User: The target is a STAS domain-containing protein from Ectothiorhodospira.

Target sequence: MSEAHLESADRGLRLVGELTQETVPGLWAESQKRFKEGQGGCRVDLSGVTRTDSAGVALLVEWMRLCGGPQGGLRFVGVPDRMWDLVRLSDLDGVMPLERDD

Starting minibinder: SEAEKRRAIQELFERIFSLVLKVYELPARKKTIDPEARRAKARDLLAKLDDVEAKLIAVGASDEQLEQVRSMKAVVKALIQ

Here is the predicted structure of the unmutated complex.
């Protein structure tokens, strides 16, 4: 599946599908309205992400920025192993509010 | 120090990611009829990415980190064509 979409949830958003150069632009455009209007909530669930690359990491960083930075309250849950690897490679693993999917 | 180096690398990657997303905004939002304005913006963003890459090299980023940057630069280069 080479698609992705955002789902509204009671406590924030859930991202489903592939998070890649092909899908990130559309996701970014849609999400800006939600975060500016406060509809992003405090949580983004990534457990439905099936594939990702560095464009996906860029999306998460910018969502964090929109929500006030690393201590702005936004959390990412259900983070896939590949996303962890990319964040760690970029030395952002101590900065981004990522929670493990243990 | 190693801690300062890590922090510098972190900040440079944050800038790279921000720049890349600005490139993604160009084609998706405007439906512009002025493709030269779009290419000019992409060239400006690519120049900024080149500057950040140079700073990453200067602080001693790993080959793997630099490859990641170059992959993202390739996306921007494709938009100039």
């Amino acid at each position: 599946m080479s698609e992705a979409h955002l789902e509204s949830a009671d406590r924030g958003l859930r991202l489903v599908g592939e998070l890649t150069q092909e899908t990130v632009p559309g996701l970014w455009a849609e999400s800006q309205k939600r975060f500016k209007e406060g509809q992003g909530g405090c949580r983004v669930d990534l457990s439905g992400v099936t594939r990702t690359d560095s464009a996906g990491v860029a999306l998460l960083v910018e969502w964090m920025r929109l929500c006030g930075g690393p201590q702005g309250g936004l959390r990412f849950v259900g983070v896939p192993d590949r996303m962890w690897d990319l964040v760690r490679l970029s030395d952002l693993d101590g900065v981004m509010p990522l929670e493990r999917d243990d | 120090s190693e801690a300062e180096k890590r922090r510098a690398i972190q900040e440079l990657f944050e800038r790279i990611f921000s720049l890349v997303l600005k490139v993604y905004e160009l084609p998706a939002r405007k439906k512009t009829i002025d493709p030269e304005a779009r290419r000019a913006k992409a060239r400006d963003l690519l120049a900024k990415l080149d500057d950040v890459e140079a700073k990453l090299i200067a602080v001693g980023a790993s080959d793997e980190q630099l490859e990641q940057v170059r992959s993202m630069k390739a996306v921007v280069k494709a938009l100039i064509q």

All structures and effects on binding discussed here are computed predictions, not laboratory measurements.

What happens to binding in the first trial, when the binder carries F17R?

Expert: Binding is predicted to deteriorate, so the starting design remains the parent. The mutation trades an aromatic ring in helix 1 for a positive charge. Neither version is placed reliably on the target, so contacts cannot explain the drop.

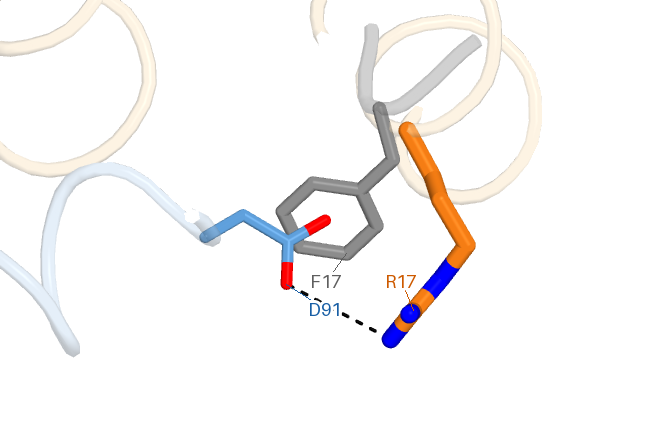
F17R near target D91, with the old binder overlaid on the new pose, the old side chain gray, the new one orange and target residues blue. In every panel, a dashed line is a polar contact in that particular model; the description keeps to bonds found in a majority of the models.

User: If the binder carried V20E, would its predicted binding get stronger?

Expert: Yes, it is expected to get far stronger, and this variant becomes the parent. A well-defined complex now emerges, with E20 in helix 1 resting against target S54 and A58 and hydrogen bonding to S54 and the backbone of A55. Valine's side chain cannot form such bonds, so they plausibly anchor the helix.

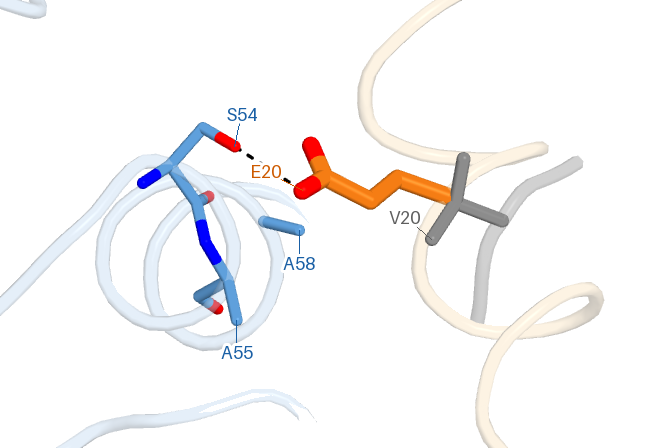
V20E with target S54, A55 and A58.

User: Would F13Q/F17W bind more weakly than the parent, or more strongly?

Expert: Far more weakly, by prediction. In the parent's helix 1, F13 lies against target S90 and L92, while F17 covers both of those plus V57, A58 and V61. The variant has no dependable placement. Added polarity at 13, added bulk at 17, or both could spoil the fit to this largely nonpolar patch.

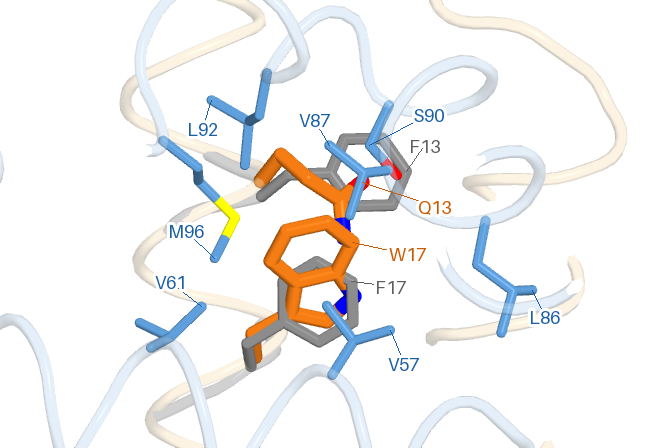
F13Q/F17W with target residues including V57, V61, S90 and L92.

User: Tighter or looser binding after F13Y?

Expert: Much looser in the model. Y13 keeps target S90 but loses L92, perhaps because its hydroxyl is hard to accommodate there. Binder S18 gains a hydrogen bond to target R65, while binder E25 loses one to target W28.

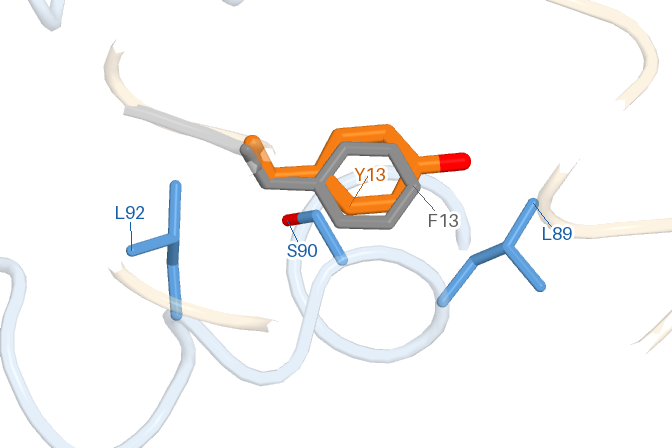
F13Y beside target L89, S90 and L92.

User: What is your verdict on F13L: a help, a hindrance, or neither?

Expert: A large predicted hindrance. With leucine replacing the ring against target S90 and L92, the binder's position becomes uncertain. Leucine is also hydrophobic, which suggests that phenylalanine's size and flat shape matter.

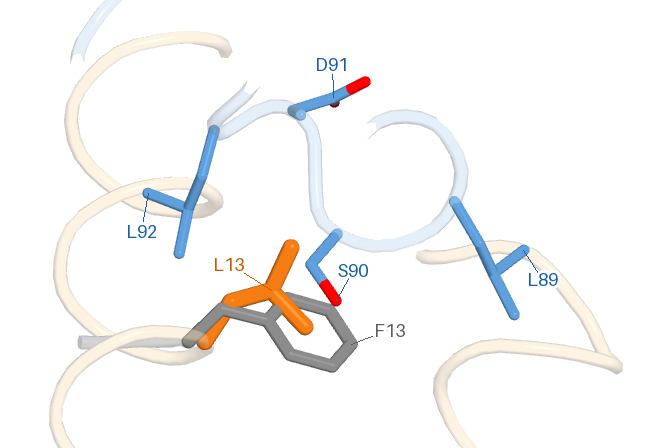
F13L overlaid on the parent's pose, near target L89, S90, D91 and L92.

User: Is it correct to say that R6K outperforms the parent?

Expert: No, predicted performance is on par, and R6 stays. Either positive side chain in helix 1 only grazes target D91. Binder L21 gains contact with target A58 and binder S18 loses its hydrogen bond to target E62, with no clear net effect.

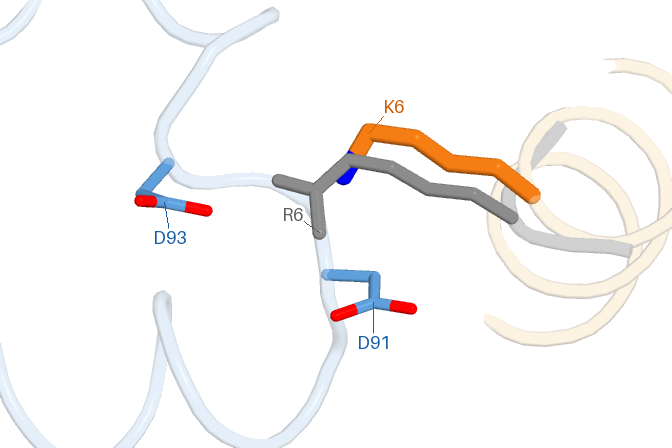
R6K near target D91 and D93.

User: What happens to binding when the binder carries Y24Q?

Expert: It is predicted to deteriorate sharply. Both residues at this helix 1 position touch target Q21 and A55, though the bond from binder E25 to target W28 disappears. The broad ring may pack better than glutamine, but the contacts do not settle this.

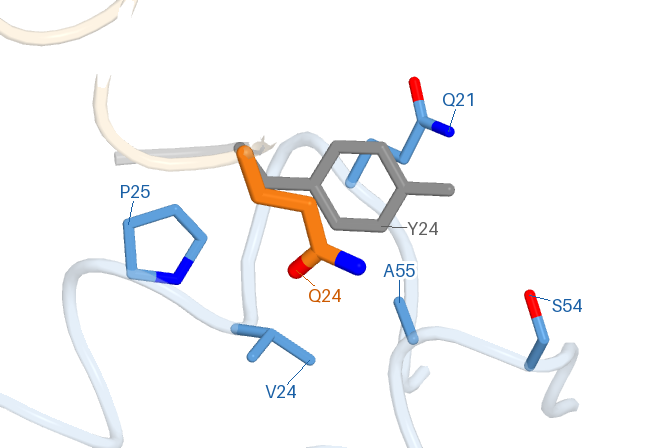
Y24Q with target residues including Q21, P25 and A55.

User: Would E64A strengthen binding?

Expert: No, computed binding stays about the same, and the parent is kept. Shortening this helix 3 residue nearly removes its contact with target L89. The bond from binder E25 to target W28 goes too, so its loss alone probably cannot explain the large drops elsewhere.

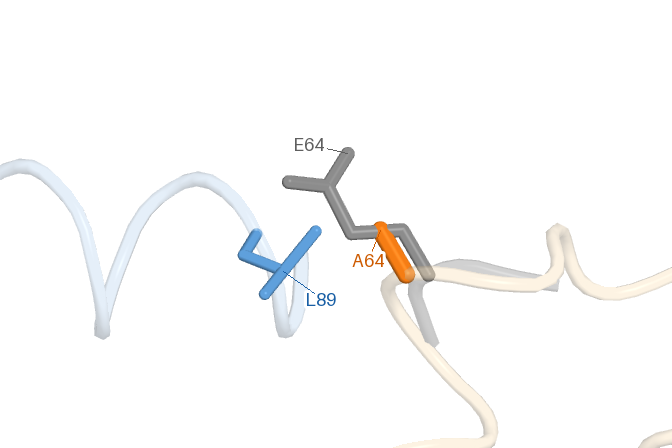
E64A beside target L89.

User: Would F17N/S18K be weaker than the parent, or stronger?

Expert: Much weaker, the prediction says. It removes both the F17 ring from the patch around target V57 and V61 and the S18 hydroxyl that bonds to target E62, and no convincing complex remains. Lost hydrophobic packing is a likely cause, although this trial cannot separate the mutations.

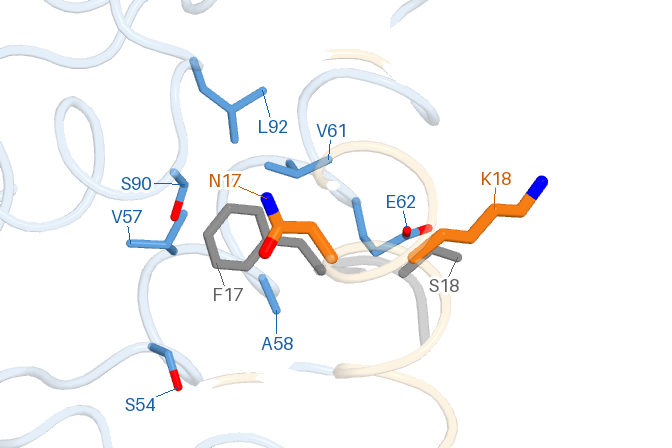
F17N/S18K with target residues including V57, V61, E62 and L92.

User: Tighter or looser after F17R, now on the parent carrying E20?

Expert: Far looser, as modelled. The parent's defined binding arrangement gives way to an uncertain one. Arginine would bring a charge among target V57, A58, V61 and L92, where burying it is probably costly.

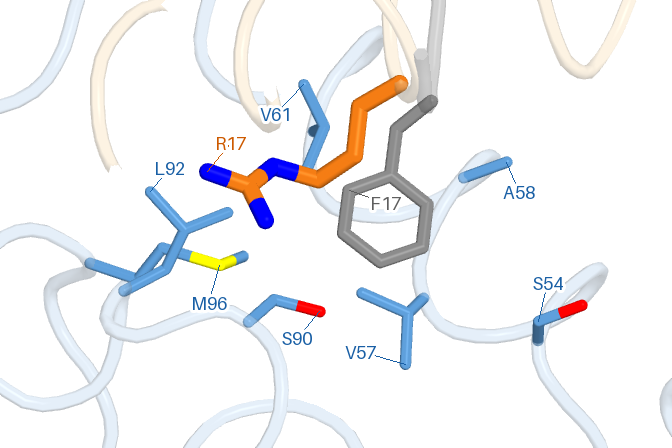
F17R overlaid on the parent's pose, near target V57, A58, V61 and L92.

User: Is E14L a help, a hindrance, or neither?

Expert: A predicted help, and it joins V20E in the parent. In helix 1, E14 touches only target L92, whereas L14 also reaches V61 and hydrogen bonds through its backbone to target R65. Binder S18 gains a bond to R65 as well. Leucine seems to extend the hydrophobic face formed by F13 and F17.

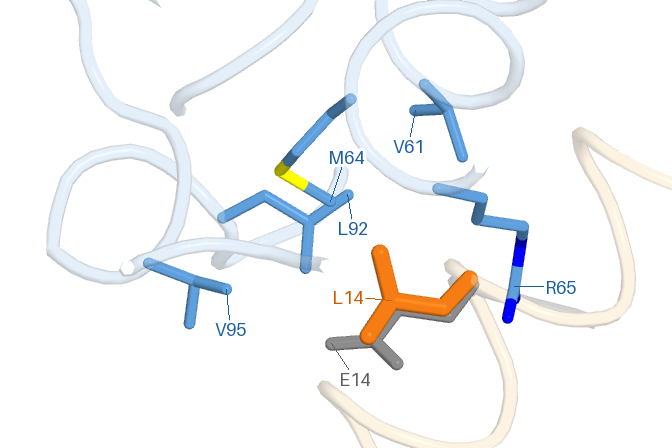
E14L with target V61, M64, R65, L92 and V95.

User: Is it fair to say that F17L outperforms this parent?

Expert: No, it is predicted to underperform by a wide margin. L17 retains target V57, A58 and V61 but loses S54, S90 and L92, and binder E25 no longer bonds to target W28. Leucine appears too small to span the patch.

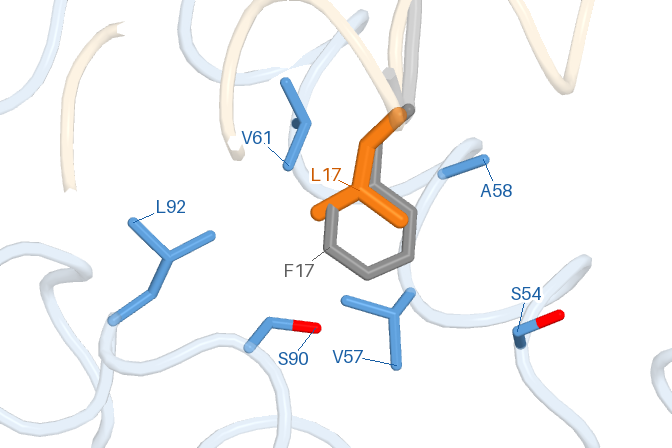
F17L with target S54, V57, A58, V61, S90 and L92.

User: What happens to binding with F17I/Y24L?

Expert: Modelled binding deteriorates greatly. Smaller aliphatic side chains replace the rings at the target's central patch and at its Q21 and A55, and the binder cannot be positioned with confidence. Both sites are sensitive in earlier trials, so either mutation could be responsible.

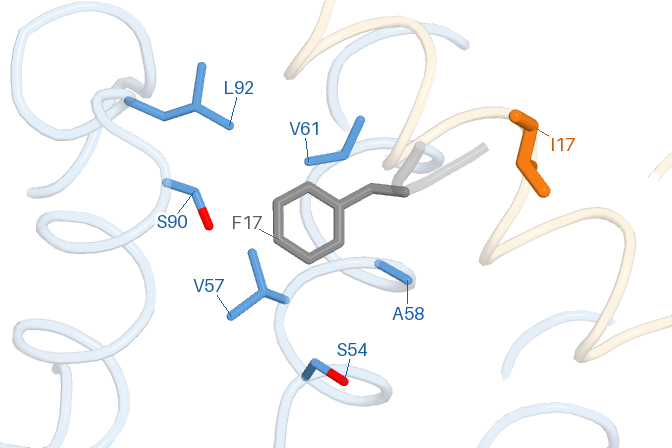
F17I overlaid on the parent's pose, near target V57, V61, S90 and L92.

User: If the binder carried L21W, would binding get stronger?

Expert: No, it is expected to weaken greatly. L21 in helix 1 sits against target W28 and E62. Tryptophan keeps both and adds target V24, but binder S18 and E25 lose their hydrogen bonds to E62 and W28, respectively. The bulky ring may disturb its neighbours' fit.

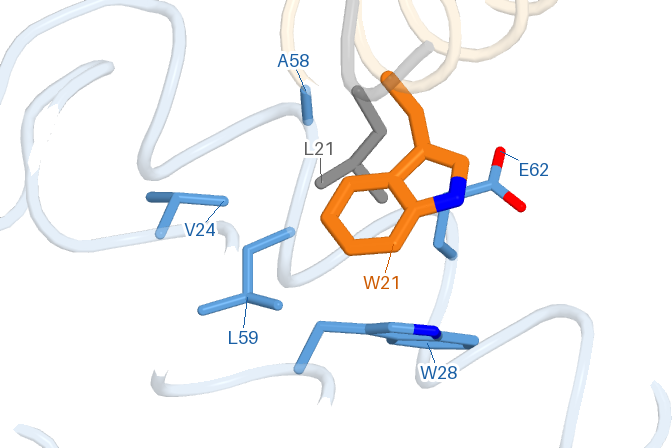
L21W with target V24, W28, A58, L59 and E62.

User: Would P27K bind more weakly than the parent, or more strongly?

Expert: More strongly, by prediction, so it is carried forward. P27 makes no consistent target contact, whereas K27 hydrogen bonds to target Q21. Removing proline, which interrupts backbone hydrogen bonding, may also steady helix 1.

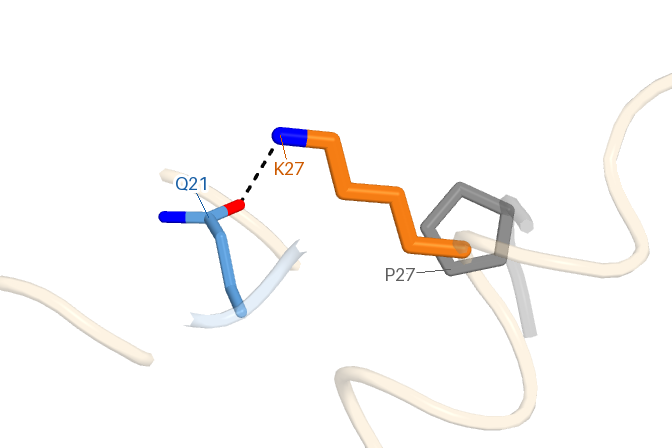
P27K beside target Q21.

User: Tighter or looser binding after I16F/Q68M?

Expert: Tighter in the model, and both mutations enter the parent. Position 16 in helix 1 has no lasting target contact before or after. In helix 3, Q68 touches target S54, while M68 lies against L89, a suitable nonpolar partner. Binder F17 also loses contact with target S54. The methionine packing could explain the gain, but neither mutation is tried alone.

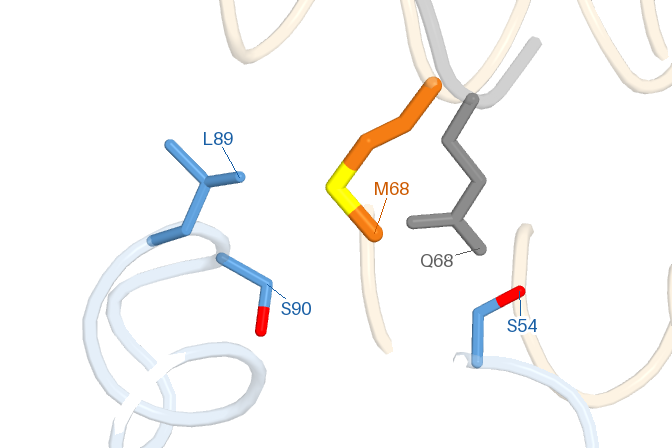
Q68M with target S54, L89 and S90.

User: Which design ranks best overall, and what does this target want from a binder?

Expert: The best carries E14L/I16F/V20E/P27K/Q68M and is predicted to bind far better than the start, in a confidently modelled complex.

Its sequence: SEAEKRRAIQELFLRFFSLELKVYELKARKKTIDPEARRAKARDLLAKLDDVEAKLIAVGASDEQLEMVRSMKAVVKALIQ

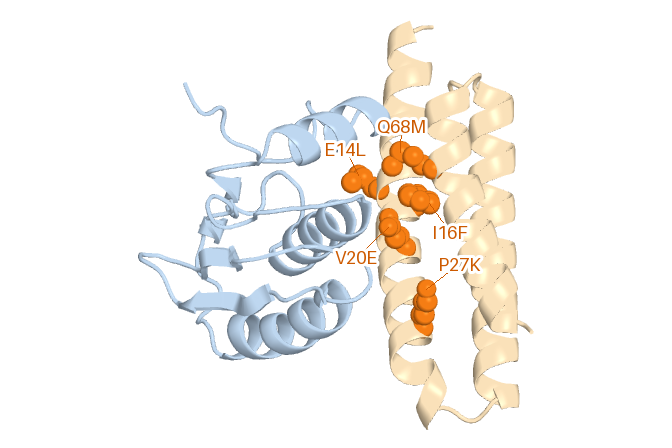
The whole final complex, with the target pale blue, the binder pale orange and side chains that differ from the start as orange spheres.

The predictions favor a hydrophobic face on helix 1, with phenylalanines at 13 and 17 and leucine at 14 covering target V57, A58, V61, S90 and L92. Beside it, they favor glutamate at 20 to bond with target S54 and the A55 backbone. Further along, leucine at 21 suits target W28 and E62, tyrosine at 24 suits Q21 and A55, and lysine at 27 reaches Q21.

Around this core, binder Q65 and M68 meet target L89, binder S18 bonds to target E62 and R65, and binder R6 forms salt bridges with target D91 and D93, though their individual value is less certain. Lysine at 6 and alanine at 64 appear tolerated.

The predictions argue against smaller or more polar replacements for binder F13 and F17, even tyrosine at 13, and against glutamine at 24, tryptophan at 21 or a return to valine at 20.